Q: The target is the sulfur carrier protein ThiS from Halobiforma: MQLECVFFGPFRDAVGEKTVHHEVEADRDADRVTVGTLLADLEATYPDLEGELLADDGTATAGDTVVTVDERNVTHLDGLETELDPSSVVRMIPSVYGG

The starting minibinder is: SPRLMAELKNIFMSLLNNMDYLADLIEKSPDPESPKNKKLREARSELFSEFMEIIDEVTNGKEKLKQLQEVEKKLKKVIAAAEAQ

A model of the two together, with the target as the first chain:
């Protein structure tokens, strides 16, 4: 499944591009890709993103990072369990106000 | 300044929350696919794009500040070496 991923600030620098059409490989029995699956795969794909998108326990986004899907904050959807499809646009926005 | 950072936080969160609130108003309306609601979605998407463009500039400015702080750390080390002679 190919997804449009948009990176801001240090995430953009880590990936080297603002927008990437990222391929998420289906697991053996997985037909579903979630926000959590995508973020984990991005961290595995880009060394400079490791530990930057997901909290250490993998159950939440890291720090004050905001993730939107199709212009909706995932905290208003199903969080990391929000389902994605090939038309989805996912934005990763780092903290804009903290150090 | 701490005041500027607090103001930035407040407006960022307000914009983010209001984008979701507007989406909810459209979805909960009697006819979410009406011509009026299609125009509201277009307006929301245009404002979201403006919001994202500004956020891109803000987050880029923070990265440049971080880079300047690293230059300052390096300069302090060079100054310390000069002071030791």
């Amino acid at each position: 499944m190919q997804l449009e991923c948009v990176f801001f600030g240090p995430f953009r620098d880590a990936v080297g591009e603002k927008t990437v059409h990222h391929e998420v490989e289906a697991d053996r029995d997985a037909d579903r890709v979630t926000v959590g699956t995508l973020l984990a795969d991005l961290e595995a794909t880009y060394p400079d993103l490791e530990g930057e998108l997901l909290a250490d326990d993998g159950t939440a986004t890291a720090g004050d990072t905001v993730v939107t899907v199709d212009e909706r904050n995932v905290t208003h959807l199903d969080g990391l369990e929000t389902e994605l499809d090939p038309s989805s646009v996912v934005r990763m926005i780092p903290s804009v106000y903290g150090g | 300044s701490p005041r500027l950072m607090a103001e930035l936080k407040n407006i960022f969160m307000s914009l983010l929350n209001n984008m979701d609130y507007l989406a909810d108003l459209i979805e909960k309306s009697p006819d979410p696919e009406s011509p009026k609601n299609k125009k509201l979605r277009e307006a929301r998407s245009e404002l979201f794009s403006e919001f994202m463009e500004i956020i891109d500039e803000v987050t880029n400015g923070k990265e440049k500040l971080k880079q300047l702080q690293e230059v300052e750390k390096k300069l302090k080390k060079v100054i310390a070496a000069a002071e030791a002679q």

A: Every structure and binding outcome discussed here is computed, not measured.

Q: What does F12L+D20Q+S45H do to the starting design?

A: Predicted affinity falls. In the binder's first helix, Phe12 packs against target Val66, Ile93, Val96 and Tyr97, whereas leucine only grazes Val66 and Ile93. Gln20 still touches target His76 but loses aspartate's salt bridge to Arg72 and hydrogen bond to the Asn73 backbone. In the second helix, His45 keeps serine's hydrogen bond to target Glu71. The losses at 12 and 20 are the likely causes, though neither is isolated.

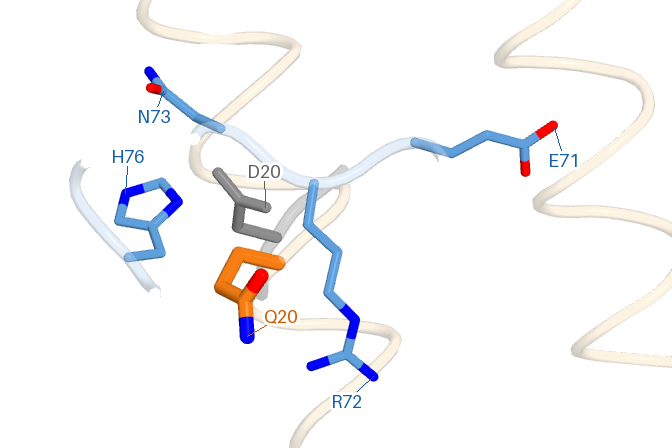
D20Q beside target Glu71, Arg72, Asn73 and His76, with the old side chain gray, the new one orange and target residues blue. Only one of the repeated predictions is pictured each time, with dashes for its possible hydrogen bonds; a bond that most other predictions lack is treated as absent in the text.

Q: And E46A?

A: It is predicted to be harmless. Neither glutamate nor alanine at this second-helix position steadily contacts the target.

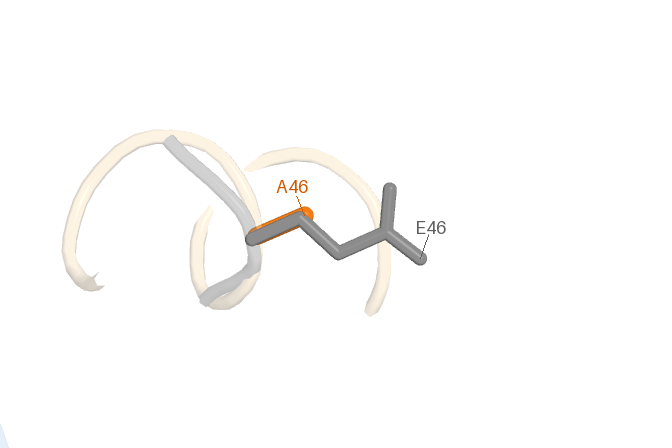
E46A, with no target residue close enough to draw.

Q: What about R3K?

A: Computed binding stays level. This first-helix residue keeps its positive charge and has no lasting target contact either way.

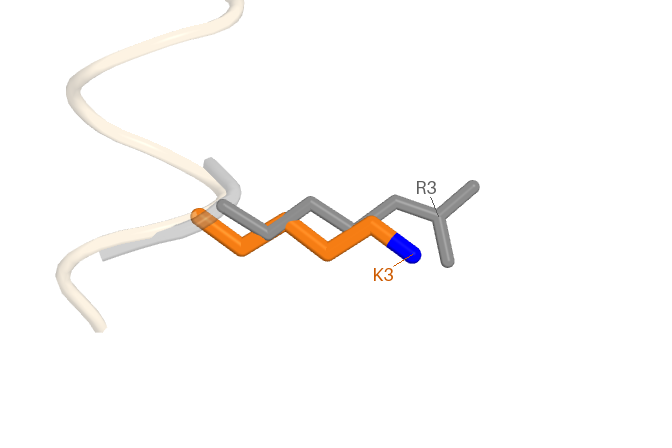
R3K, with no target residue in drawing range.

Q: How does E27D+R44H+F48E fare?

A: The modelled interaction gets much weaker. In the template, still the starting design, binder Glu27 and Arg44 form salt bridges with target Arg72 and Glu71 respectively, while Phe48 rests against target Thr68, Glu71 and Arg91. The variant has no reliable placement, so its contacts are unknown. Shortening one charged side chain, largely neutralizing another and replacing a ring with an acid could each contribute.

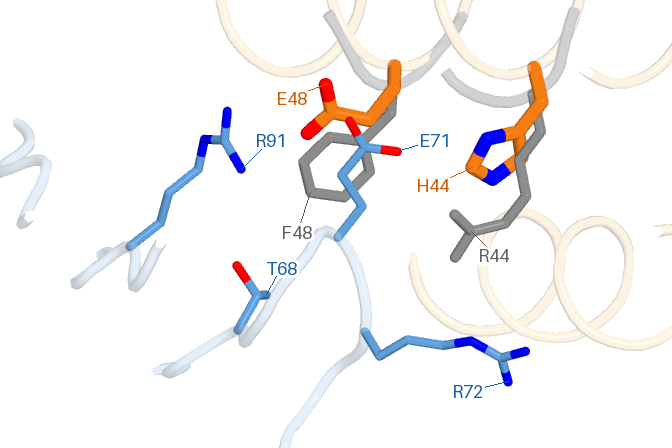
F48E and R44H near target Thr68, Glu71, Arg72 and Arg91.

Q: What happens with D56Y?

A: Predicted affinity rises sharply, and this variant becomes the template. Binder Asp56, in the second helix, touches target Phe8 and forms salt bridges with Arg12 and Lys18. Tyrosine packs against all three and hydrogen bonds to Arg12. A ring covering Phe8 and the long stems of those basic residues seems to be worth more than exposed charge pairs. Binder Glu63 also no longer sits near the like-charged target Asp13.

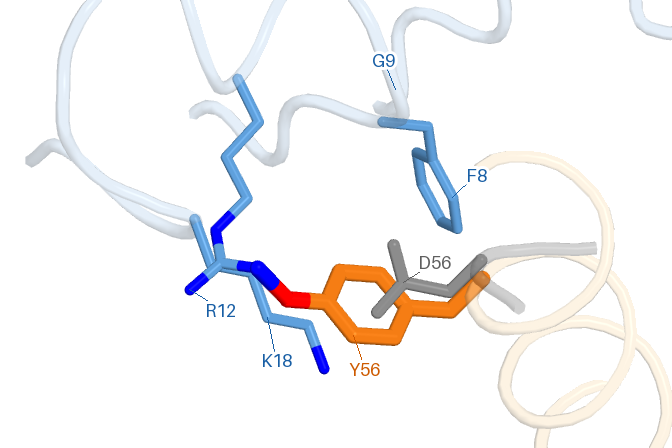
D56Y among target Phe8, Gly9, Arg12 and Lys18.

Q: Does K9R change anything?

A: Predicted affinity holds steady. Lysine and arginine at this first-helix position both lie against target Tyr97, so either long side chain appears to serve.

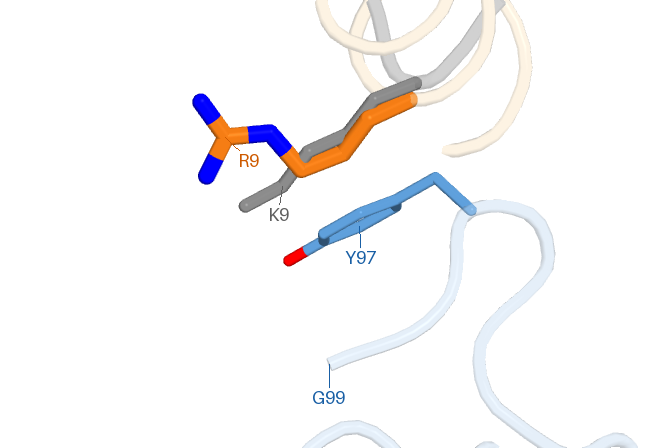
K9R beside target Tyr97 and Gly99.

Q: What about D24K+F51A+Y56D?

A: This is a far poorer predicted binder. Lys24 replaces a salt bridge to target Arg72 with a nearby like charge. Asp56 regains its salt bridges to target Arg12 and Lys18, but undoes the helpful tyrosine mutation. Binder position 51 has no steady target contact either way, although losing its ring might loosen the fold. The reversion alone could explain much of the drop.

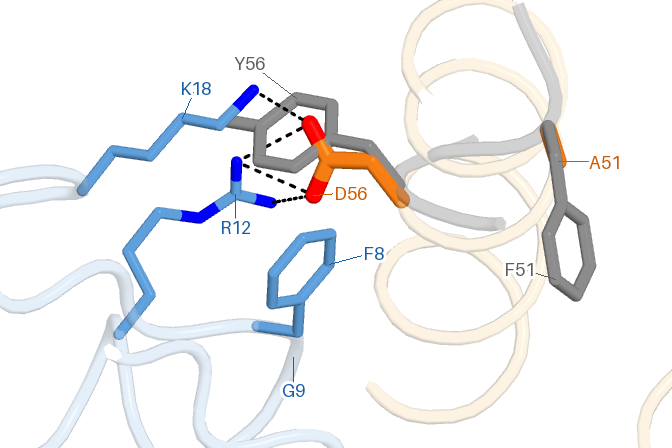
Y56D and F51A, with target Phe8, Gly9, Arg12 and Lys18.

Q: And F12W+F48E+L68S?

A: Computed binding goes down steeply, and the binder's placement becomes uncertain. Tryptophan may be too bulky for Phe12's place against target Val66 and Ile93, and glutamate removes the ring lying on target Thr68, Glu71 and Arg91. Binder Leu68, in the third helix, has no steady target contact, so serine might act through the fold. Both F48E variants lack a reliable pose, which is suggestive, but both carry other mutations.

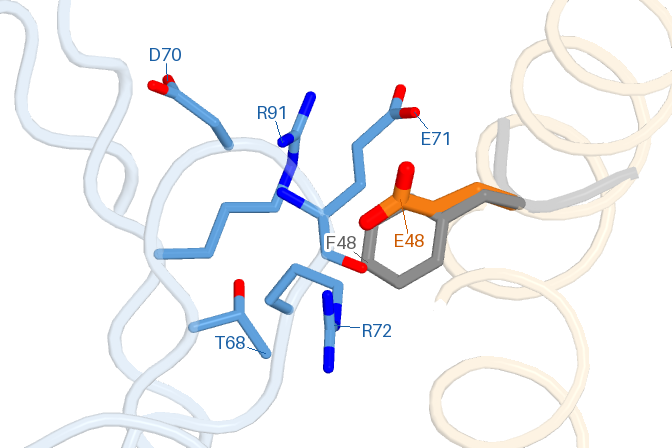
F48E near target Thr68, Asp70, Glu71, Arg72 and Arg91, with the variant laid onto the template's pose.

Q: What does Q69K do?

A: The modelled interaction is about as strong as before. This third-helix position makes no regular target contact, with or without the charge.

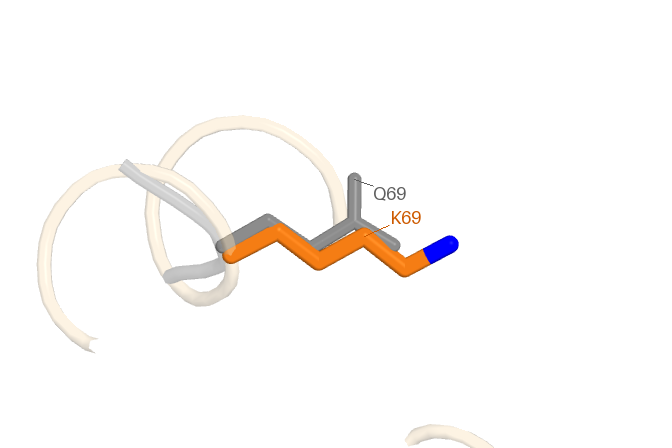
Q69K, with no target residue near enough to show.

Q: How about P30E?

A: It is predicted to be neutral. Neither proline nor glutamate in this binder loop engages the target.

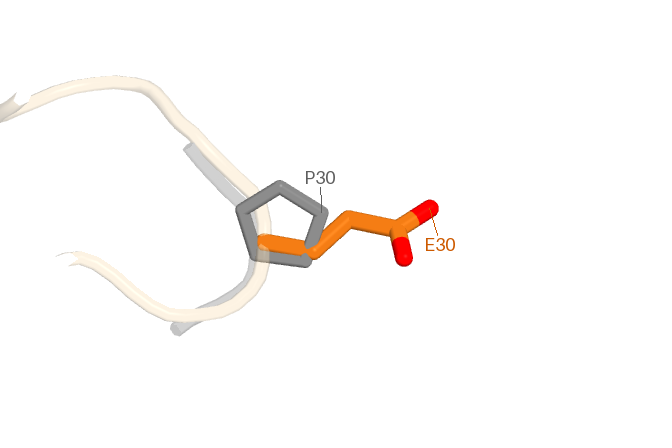
P30E, with no target residue within drawing distance.

Q: And L8I?

A: Computed binding hardly moves. In the template, first-helix Leu8 has no steady target contact, and isoleucine only brushes target Val96.

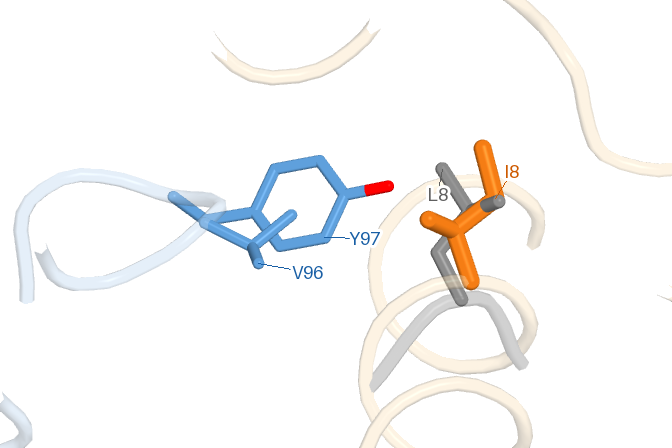
L8I near target Val96 and Tyr97.

Q: What comes of F12L+D24S+F48M?

A: Predicted affinity falls a long way, with no trustworthy pose to inspect. The variant removes the rings that meet target Val66 and Ile93 and target Thr68, Glu71 and Arg91, along with Asp24's charge opposite target Arg72. Leucine and methionine are still hydrophobic, so shape may matter, but the lost charge could share the blame.

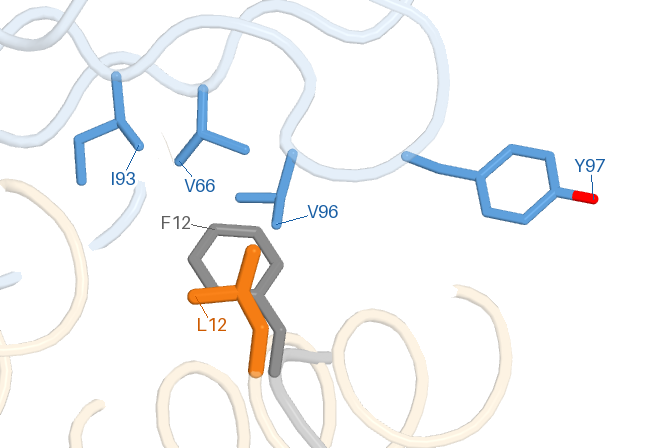
F12L beside target Val66, Ile93, Val96 and Tyr97.

Q: What about L16V+N17T+D20T?

A: These first-helix mutations are predicted to be very harmful together. Leu16 packs against target Val66, while the shorter valine meets Asn73 instead. Position 17 only skims target His76 either way. Thr20 keeps the hydrogen bond to the target's Asn73 backbone and touches Arg72 and His76, but cannot form aspartate's salt bridge. Binder Ser45 also loses its hydrogen bond to target Glu71. Lost charge pairing and nonpolar reach plausibly both matter, and three β-branched residues may strain the helix.

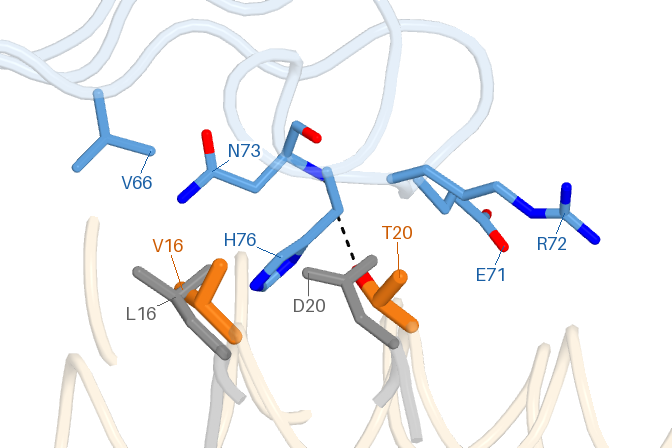
D20T and L16V near target Val66, Glu71, Arg72, Asn73 and His76.

Q: How does M19Q+R41E+E46A fare?

A: It is a better predicted binder and becomes the template. None of these positions, 19 in the first helix or 41 and 46 in the second, steadily touches the target before or after. Elsewhere, binder Thr59 gains packing against target Phe8. Binder Arg44 keeps its salt bridge to target Glu71 but loses its other contacts there, and is no longer near the like-charged Arg72. These shifts do not clearly explain the gain. E46A alone was neutral earlier, which hints at the other two mutations without separating them.

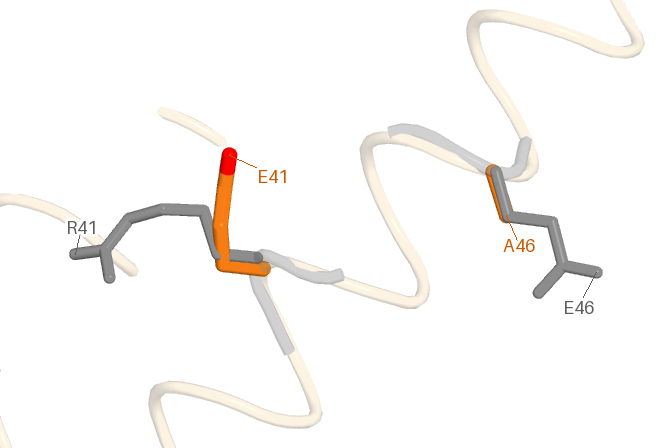
R41E and E46A, with no target residue close enough to appear.

Q: What does F12I do?

A: The modelled interaction gets weaker. Binder Phe12 packs against target Val66, Ile93 and Val96, whereas isoleucine just grazes Val96. A new salt bridge from binder Lys9 to target Asp64 does not make up for it. As a lone mutation, this supports the idea that the patch needs phenylalanine's reach and flat shape.

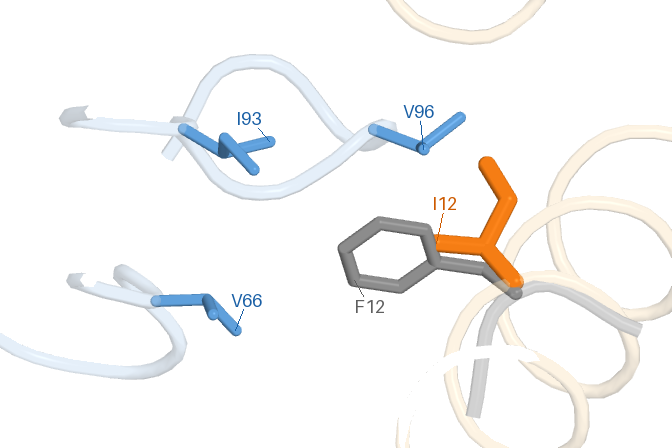
F12I beside target Val66, Ile93 and Val96.

Q: And Y56D+T59D+K76Q?

A: Computed binding goes down. Asp56 again trades tyrosine's ring for salt bridges to target Arg12 and Lys18. Binder Thr59 packs against target Phe8 and Pro94 and hydrogen bonds to the Gly9 backbone; aspartate keeps none of this. Position 76, in the binder's third helix, makes no steady target contact either way, so the changes at 56 and 59 are the likelier causes.

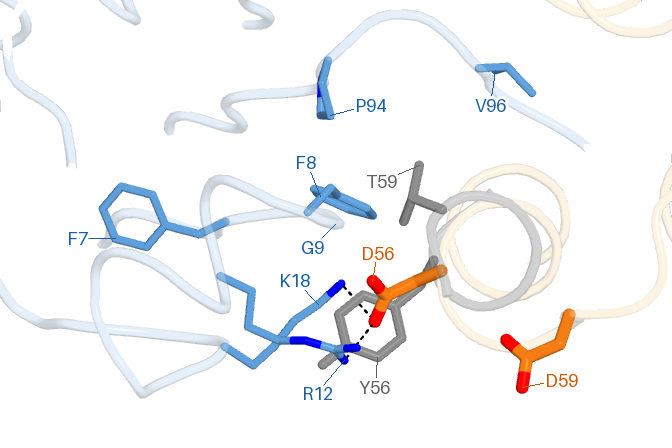
Y56D and T59D near target Phe7, Phe8, Gly9, Arg12, Lys18, Pro94 and Val96.

Q: Which design comes out best?

A: The one carrying M19Q+R41E+E46A+D56Y, a far better predicted binder than the start, with a confidently modelled interface.

Its sequence is: SPRLMAELKNIFMSLLNNQDYLADLIEKSPDPESPKNKKLEEARSALFSEFMEIIYEVTNGKEKLKQLQEVEKKLKKVIAAAEAQ

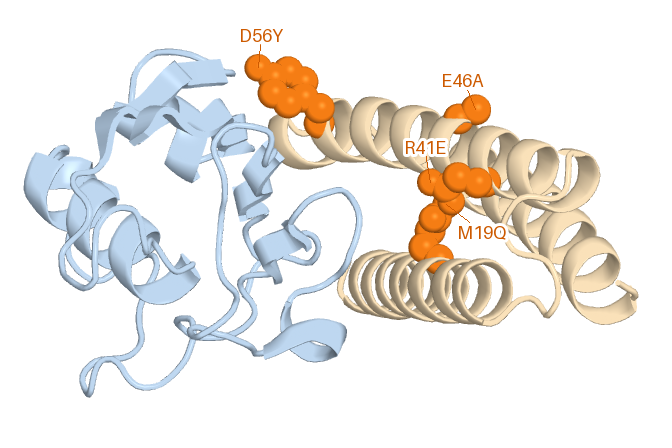
The final complex, with the target pale blue, the binder pale orange and side chains that differ from the start as orange spheres.

Q: What does this target want from a binder?

A: The predictions favor aromatic side chains at binder positions 56 and 12: tyrosine against target Phe8, Arg12 and Lys18, and phenylalanine against target Val66, Ile93 and Val96. Single mutations support both.

Combined mutations suggest, less firmly, keeping binder Phe48 against target Thr68, Glu71 and Arg91, Leu16 against Val66, and Thr59 beside Gly9 and Pro94. They also favor acids at binder positions 20, 24 and 27 around target Arg72, and Arg44 opposite target Glu71. Binder Met52 and Ile55 add nonpolar packing around target Phe8 but are never varied.

The predictions argue against smaller aliphatic residues at 12, aspartate at 56 despite its salt bridges, and probably an acid at 48 or a positive charge facing target Arg72. Binder positions 3, 8, 9, 30, 46 and 69 tolerate the single mutations tried.